Antibody Fv variants against an Mce-associated membrane protein

Target, the Mce-associated membrane protein from Nocardioides: MVVAAWSGLSLRSSTHDADDRDAALEAARRAAQTFTTYDYRELDGSFDALLALGTENFRSSFGEAVKQLRPIIRREKARSSGEVVATALGDSTGDDSVMVLVAMDVRVDNRSAQQGEERRFRLRLALQRIEGEWLLDEIATVT

Starting design, with VH and VL each numbered sequentially: VH: QITLKESGPTLVKPTQTLTLTCTFSGFILYHLLYADSWIRQPPGKALEWLALIDDDDNKRNNPSLKSRLTVTKDTSKNQVVLTMTNMDPVDTATYYCARSVLQPVFDYWGQGTLVTVSS VL: DIQMTQSPSSLSTSVGDRVTITCRASQGISKGLAWYQQKPGKAPKLLIYENAPSYSGVASRFSGSGSGTDFTFTISSLQPEDVATYFCQQFYSSPTTFGQGTKLEIK

Folding the sequences together gives this model.
């Protein structure tokens, strides 16, 4: 966040970059929240919501993950809720490509044998801007 | 699809240290709790859980073998490594790596590797 | 540690027969029990989890029942491909422990 002591030309450029930066951070927040929030009774809805936020590359990749996720989530009767704690811009590889780091608190509840356990996750989201909109391209954990 | 494969020596001498590597491939569900375990099966006997390392790098060893076991993870290579010291002929077994998710039941297993301990 | 005692140790029977294998825990484990199938030279495969199929592809002839200390695994009609060793696992208390297995053969 920049203190408002800057020149007018720098301010206009900073305002445009700040608006673009804020849009990327908000897209990453939404994607991370959606990725970490699901209920075993409504998995298809949760997966559809996540796919709607992604690029074609993400949608292709996530389909394979769903094959692994669905049966375990249903068997364990798992529910997950995520809350974004912090976001930060990472490296940019171009005007239409950015990395966002997201810290999440995630609680996974399992009714069969375990009580919910809250864990802190760190995620790296690669976003691509397509037709003026930031979309999720890749998501991974960071140690 | 997740696959697991054990690798390492198949013959060791008594008192030597055994090092086994489990290599994972496939997509891994990172925000569900998982643990990677080493489990052995002596010929004709029950499976015995040895040790685990979870997705947060927490480690637990079977108390009966605690001082002999070290488990580590190398995420850059998708590998989990078991080290077991002071091998004895009674440690002859097929050694498996296995992954559990949310509950300590094992949905994913490697094919196992027979380790023989003899002079 | 919770000991798991499994019986019988081996069983030989005919295609189409009902098979019953039992597992007893040395103390109460609620429903914290799983059943595995292990074919010769292969890794174990999780079949039954808390008395229910572990995934939708588990054949309907496999079932589990019980709670507390006494558990039963049933194959309602034995098929040729069911030749394997079957064993239970308690996952109620650390360390997780396994039964010694029941070797199932066809006459």
């Amino acid at each position: 966040m920049v203190v408002a002591a800057w020149s007018g030309l720098s301010l206009r450029s900073s305002t445009h970059d700040a608006d673009d930066r804020d849009a990327a951070l908000e897209a990453a927040r939404r994607a991370a929240q959606t990725f970490t929030t699901y209920d075993y009774r409504e998995l298809d809805g949760s997966f559809d919501a996540l796919l709607a936020l992604g690029t074609e590359n993400f949608r292709s990749s996530f389909g394979e993950a769903v094959k692994q996720l669905r049966p375990i989530i249903r068997r364990e009767k798992a529910r997950s809720s995520g809350e974004v704690v912090a976001t930060a811009l990472g490296d940019s590889t171009g005007d239409d490509s950015v990395m966002v780091l997201v810290a999440m608190d995630v609680r996974v509840d399992n009714r069969s044998a375990q009580q919910g356990e809250e864990r802190r996750f760190r995620l790296r989201l690669a976003l691509q801007r397509i037709e003026g909109e930031w979309l999720l391209d890749e998501i991974a954990t960071v140690t | 699809q997740i696959t697991l494969k054990e690798s390492g020596p198949t013959l060791v001498k008594p008192t030597q240290t055994l090092t086994l590597t489990c290599t994972f491939s496939g997509f891994i569900l990172y925000h569900l709790l998982y643990a990677d375990s080493w489990i052995r099966q002596p010929p004709g006997k029950a499976l015995e859980w040895l040790a685990l390392i979870d997705d947060d790098d927490n480690k637990r060893n079977n108390p009966s073998l605690k001082s002999r076991l070290t488990v580590t993870k190398d995420t850059s290579k998708n590998q989990v490594v078991l080290t077991m010291t002071n091998m004895d002929p009674v440690d002859t077994a097929t050694y498996y790596c296995a992954r559990s998710v949310l509950q300590p039941v094992f949905d994913y297993w490697g094919q196992g590797t027979l380790v023989t301990v003899s002079s | 540690d919770i000991q798991m005692t499994q019986s019988p140790s081996s069983l030989s029977t005919s295609v189409g027969d009902r098979v019953t294998i039992t597992c007893r825990a040395s103390q109460g484990i609620s429903k914290g029990l799983a059943w595995y199938q292990q074919k010769p030279g292969k890794a174990p495969k999780l079949l039954i989890y808390e008395n229910a199929p572990s995934y939708s592809g588990v054949a309907s002839r496999f079932s589990g029942s019980g709670s507390g200390t006494d558990f039963t695994f049933t194959i309602s009609s034995l098929q040729p491909e069911d030749v394997a060793t079957y064993f239970c696992q308690q996952f109620y208390s650390s360390p997780t422990t396994f039964g010694q297995g029941t070797k199932l053969e066809i006459k």

The structures and outcomes here are all predictions, with no affinity measurements behind them.

1. What does VL E50S do to the starting design? Result: The modelled interaction gets weaker. VL Glu50, in CDR-L2, only grazes target Ser112, and the serine variant cannot be placed reliably. So faint a contact does not explain the loss.

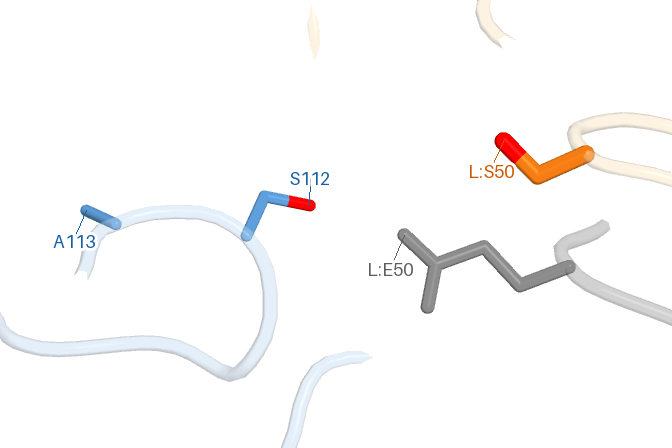
VL E50S near target Ser112 and Ala113, with the old side chain gray, the new one orange and target residues blue. Only one of the repeated predictions is pictured each time, with dashes for its possible hydrogen bonds; the text follows the consensus of the predictions, so the two can differ.

2. How does VH F27N + L29Y + V101E fare? Result: The modelled interaction gets much weaker. In CDR-H1, VH Phe27 rests on target Ala65 and VH Leu29 on target Leu69, while VH Val101 of CDR-H3 meets target Ile72. The variant has no dependable pose. More polar side chains probably suit this nonpolar helical surface poorly, though no single substitution can be blamed.

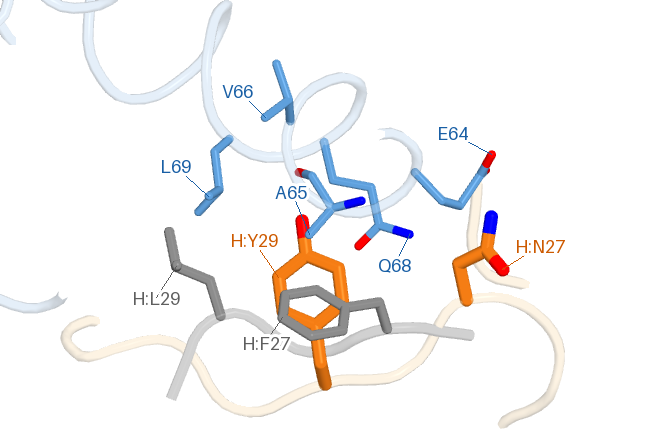
VH F27N + L29Y laid onto the earlier pose, near target Ala65, Gln68 and Leu69.

3. What follows from VH D55N + D56K? Result: A weaker modelled interaction. Both CDR-H2 aspartates start in salt bridges with target Arg119. Neutralizing one and reversing the other plausibly turns attraction into repulsion, but the new geometry is uncertain.

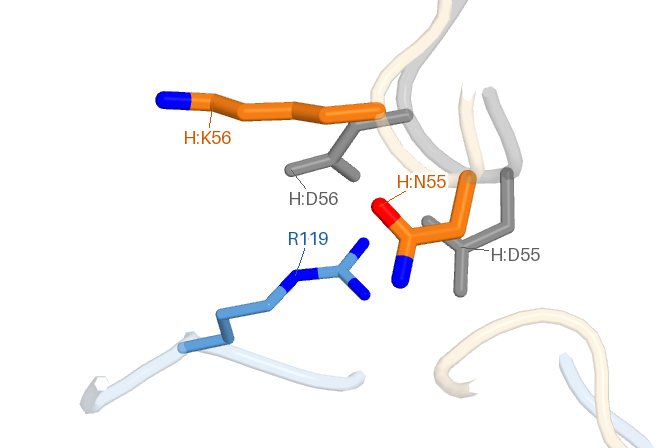
VH D55N + D56K laid onto the earlier pose, beside target Arg119.

4. What is the effect of VH Y30F? Result: The modelled interaction is about unchanged, so the starting design stays. In CDR-H1, tyrosine lies against target Thr141, whereas phenylalanine, lacking the hydroxyl, sits among target Phe35, Phe47, Phe62, Leu69 and Ile73. These more hydrophobic surroundings bring no clear benefit here.

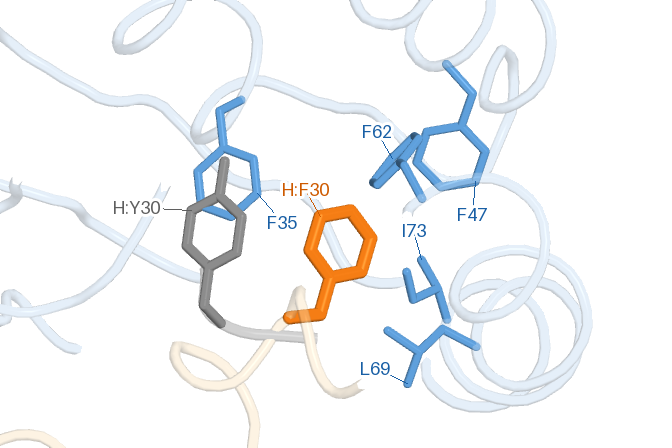
VH Y30F among target Phe35, Phe47, Phe62, Leu69 and Ile73, with the old binder laid onto the new pose.

5. How does VH H31F + R60Y compare? Result: The modelled interaction weakens. VH His31, in CDR-H1, nestles against target Phe35, Tyr38 and Phe121, while VH Arg60, in CDR-H2, has no lasting target contact. Without a trustworthy pose for the variant, the cause remains open.

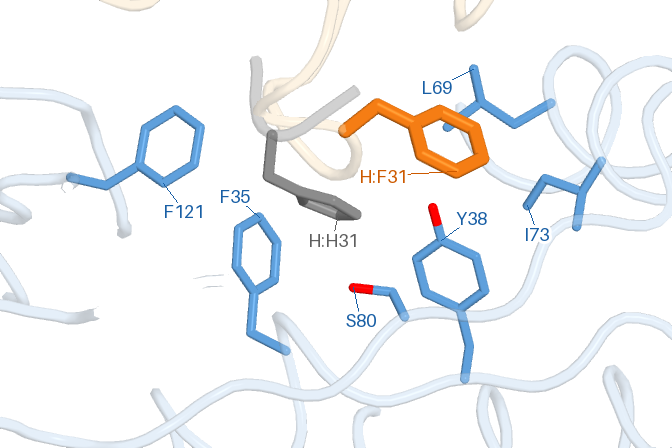
VH H31F near target Phe35, Tyr38 and Phe121.

6. What happens with VH H31E + VL E50H? Result: The modelled interaction becomes far weaker. Glutamate replaces the histidine facing the target's aromatic cluster, and histidine replaces the glutamate brushing target Ser112. No reliable pose emerges. Burying a charge among aromatic rings is probably costly, but losing VL Glu50 may also matter, as in variant 1.

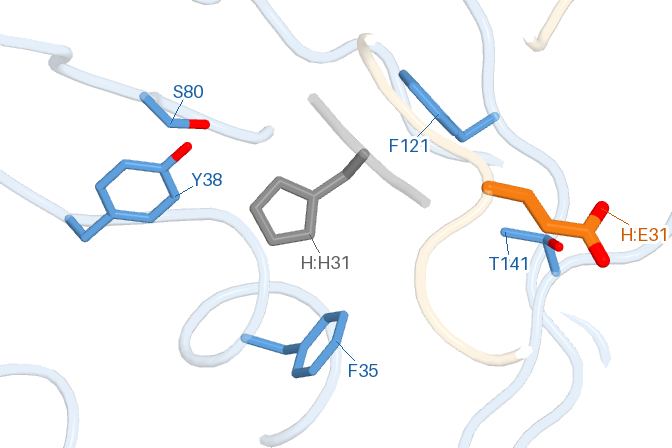
VH H31E laid onto the earlier pose, near target Phe35, Tyr38 and Phe121.

7. What does VH I28F do? Result: The modelled interaction gets stronger, and this becomes the best design so far. VH Ile28, in CDR-H1, makes no consistent contact, but phenylalanine reaches target Ser61, Phe62 and Ala65. The larger ring seems to close a gap to this helix. VH Leu32 also gains contact with target Phe35, although VH Asp55 loses its salt bridge to target Arg119.

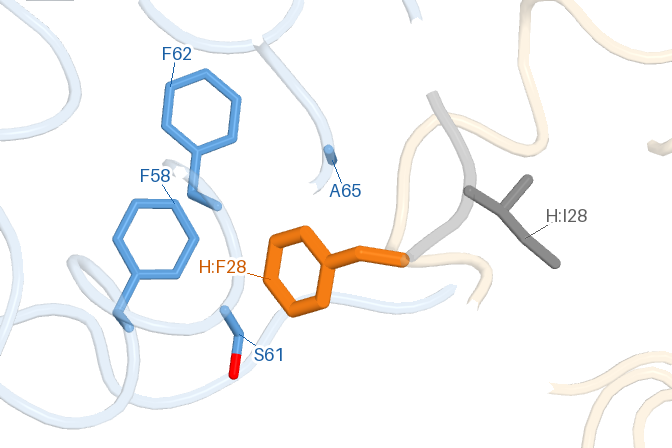
VH I28F near target Ser61, Phe62 and Ala65, with the old binder laid onto the new pose.

8. How does VH Y30D + VH N58E + VL Y49R fare against that design? Result: The modelled interaction is much weaker. Beforehand, VH Tyr30 touches target Phe35, Phe62 and Leu69, VH Asn58 in CDR-H2 skims target Arg119, and framework VL Tyr49 leans on target Arg75 and Glu76. The variant's placement is uncertain. An acid in a hydrophobic patch and an arginine beside target Arg75 are both plausible liabilities.

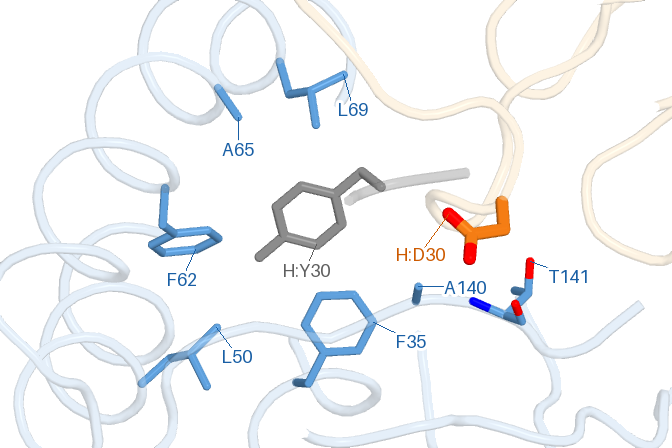
VH Y30D laid onto the earlier pose, near target Phe35, Phe62 and Leu69.

9. What comes of VH Y30I + Q103G? Result: A stronger modelled interaction, so both substitutions are carried forward. The pose shifts, and VH Ile30 keeps tyrosine's contact with target Phe35 while trading Phe62 and Leu69 for the target's strand residues Leu123, Ile139, Ala140 and Thr141. In CDR-H3, VH Gln103 rests on target Glu76, which glycine hardly reaches. Nonpolar packing on the strands may help, as may the room glycine leaves, but their effects cannot be separated.

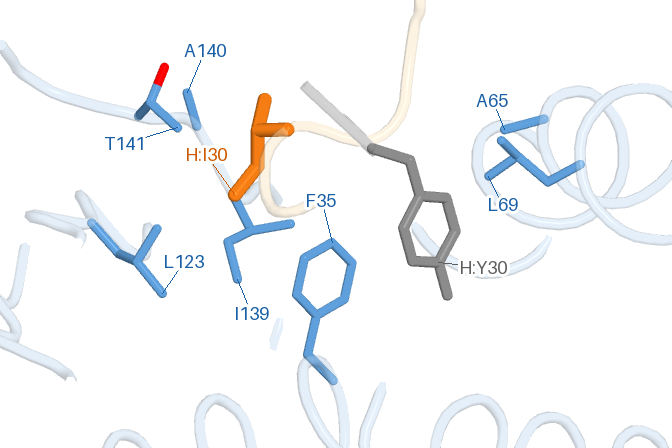
VH Y30I near target Phe35, Leu123, Ile139, Ala140 and Thr141.

10. What is the effect of VH I30F + VH H31F + VL A52K? Result: The modelled interaction strengthens, making this the best design so far. VH Phe30 retains the isoleucine's partners and adds target Phe121. VH Phe31 keeps target Phe35, Thr36 and Tyr38 and adds Val106 and Phe121. VL position 52, in CDR-L2, has no steady contact either way. The two rings probably fill the hydrophobic site more fully, although H31F was also part of a loss in variant 5, so context appears to matter.

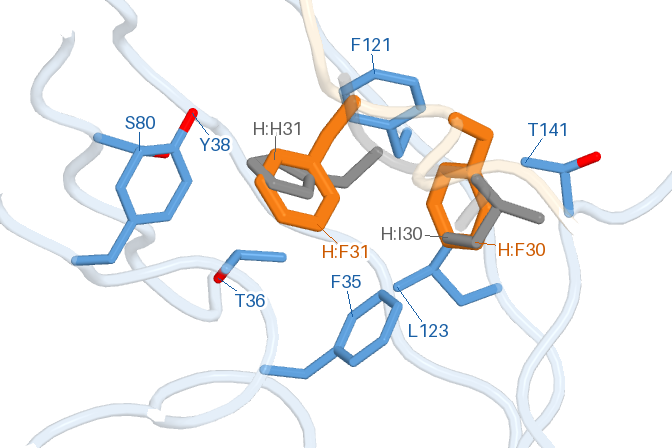
VH I30F + H31F near target Phe35, Tyr38, Phe121 and Leu123.

11. How does VH F30R + F31L + Y108D compare? Result: The modelled interaction weakens sharply. VH Arg30 only brushes target Phe121 and Thr141, giving up phenylalanine's broad packing. VH Leu31 leaves target Thr36, Tyr38 and Val106 for Leu123 and Thr141. In CDR-H3, VH Asp108 loses the tyrosine's contact with target Ile72. Replacing rings with charges at nonpolar surfaces is a likely cause.

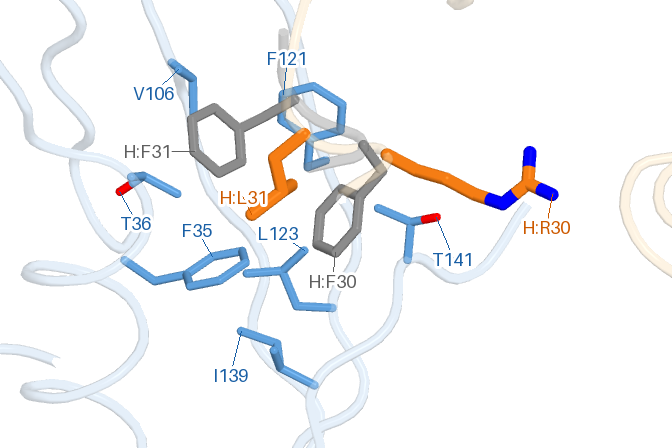
VH F30R + F31L near target Phe35, Phe121, Leu123 and Thr141.

12. What happens with VH F31H + L33Q? Result: The modelled interaction holds about level, and neither substitution is kept. VH His31 preserves phenylalanine's contacts and adds a hydrogen bond to target Tyr38. In CDR-H1, VH Gln33 exchanges leucine's packing against target Val108, Glu117 and Arg119 for a hydrogen bond to the Val108 backbone. The polar gains may offset the lost packing.

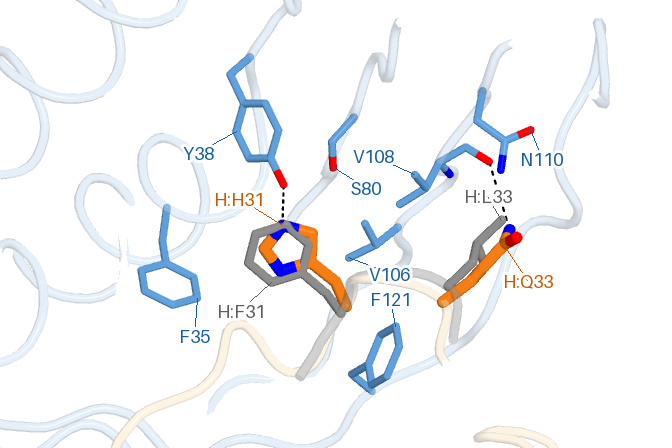
VH F31H + L33Q near target Phe35, Tyr38, Val108 and Phe121.

13. What does VL K52A do? Result: There is no appreciable change in the modelled interaction, and lysine stays. Neither side chain steadily engages the target. This reversal suggests that the gain in variant 10 comes from one or both VH substitutions.

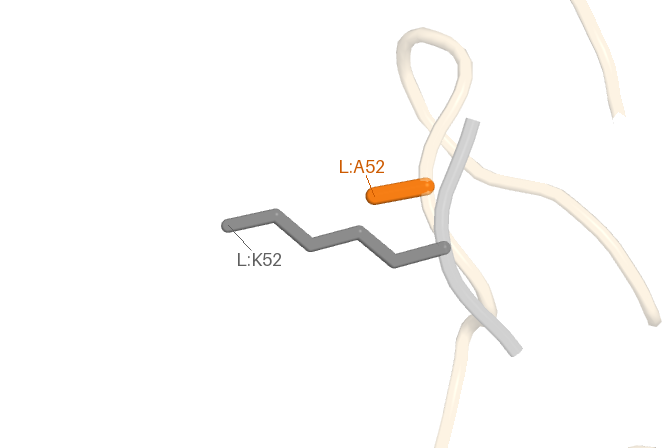
VL K52A, with no target residue close enough to be drawn.

14. What follows from VH L33R + VH N58D + VL Y55G? Result: The modelled interaction stays much the same, and the variant is not adopted. VH Arg33 loses leucine's contacts with target Val108 and Glu117 but stays against the like-charged Arg119. VH position 58 remains unengaged, and in CDR-L2, VL Gly55 barely reaches target Pro71, where tyrosine rested. A new salt bridge from VH Asp56 to target Arg119 may compensate, though that aspartate also nears target Glu117.

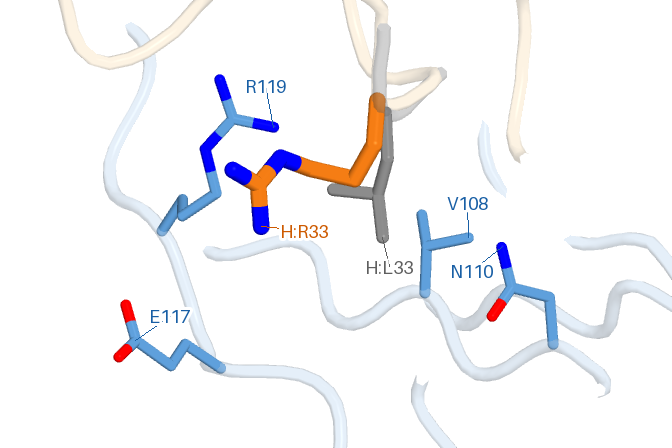
VH L33R near target Val108, Asn110, Glu117 and Arg119.

15. How does VH F31H + VL Y55L fare? Result: The modelled interaction gets weaker. Of phenylalanine's partners, VH His31 keeps only target Phe121, while VL Leu55 retains target Pro71 and adds Ile72. VH Phe27 also loses target Phe35 and Ala65. Looser CDR-H1 packing may be responsible, but histidine is tolerated in variant 12, so F31H alone cannot be blamed.

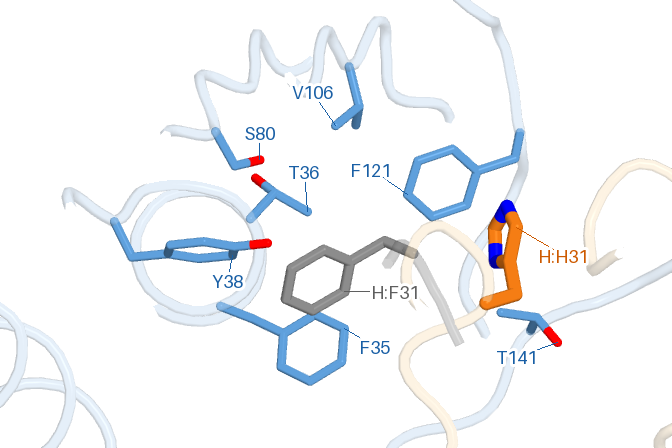
VH F31H near target Phe35, Tyr38, Val106 and Phe121.

16. What comes of VH F30Y + F31H? Result: A weaker modelled interaction. VH His31 keeps phenylalanine's contacts, but VH Tyr30 leaves the strands, lying against target Phe35 and Leu69 and hydrogen bonding to the Phe35 backbone. Lost strand packing may explain the drop. That would fit variant 4, where phenylalanine does not reach the strands and offers no advantage over tyrosine.

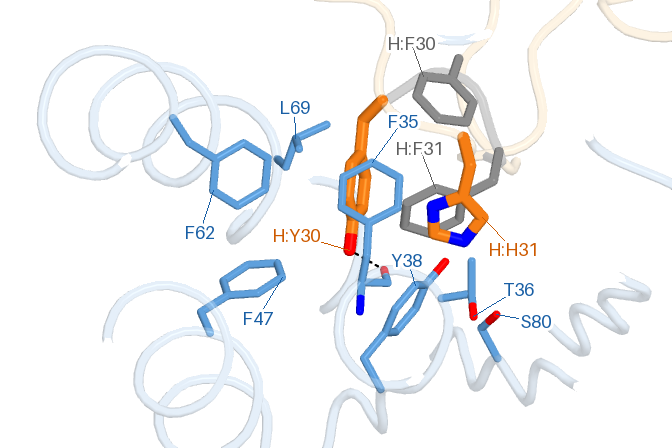
VH F30Y + F31H near target Phe35, Tyr38, Phe62 and Leu69.

The best design overall is variant 10, carrying VH I28F + Y30F + H31F + Q103G and VL A52K. Its interface is confidently predicted, and its modelled interaction is far stronger than the starting design's.

Final sequence: VH: QITLKESGPTLVKPTQTLTLTCTFSGFFLFFLLYADSWIRQPPGKALEWLALIDDDDNKRNNPSLKSRLTVTKDTSKNQVVLTMTNMDPVDTATYYCARSVLGPVFDYWGQGTLVTVSS VL: DIQMTQSPSSLSTSVGDRVTITCRASQGISKGLAWYQQKPGKAPKLLIYENKPSYSGVASRFSGSGSGTDFTFTISSLQPEDVATYFCQQFYSSPTTFGQGTKLEIK

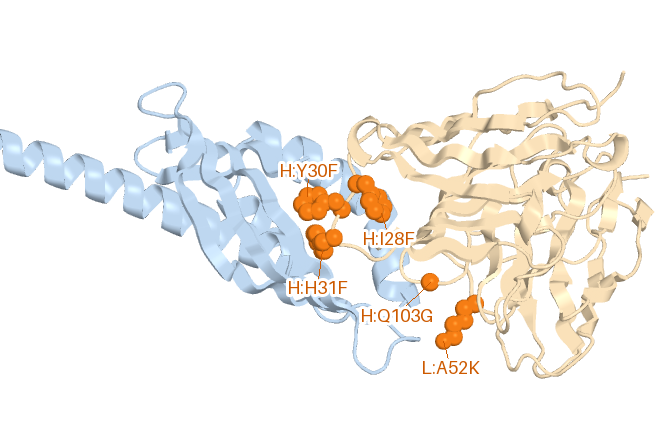
The final complex, with the target pale blue, the binder pale orange and side chains that differ from the start as orange spheres.

The predictions favor a binder built around a hydrophobic CDR-H1. Phenylalanine at VH 28, facing the target's helical surface, has the clearest individual support. VH 30 suits a nonpolar side chain reaching target Phe35 and the strands around Leu123 and Ile139. VH 31 suits a ring against target Phe35, Tyr38 and Phe121, either phenylalanine or, in some settings, histidine. VH Phe27 and Leu29 extend this packing.

Around that core, the models favor keeping VH Val101 and Tyr108 against target Ile72, and VL Tyr49 against target Arg75. Acids face the target's arginines: VH Asp55 and Asp56 at Arg119, VH Asp107 at Arg75 and VL Glu50 at Arg111. VH Gly103 is supported only in combination, while VH 33 and VL 52 appear tolerant. The main things to avoid are removing the acids in CDR-H2 or CDR-L2 and placing charges at VH 30, 31, 101 or 108. Every large predicted loss includes such a charge, though always alongside other substitutions.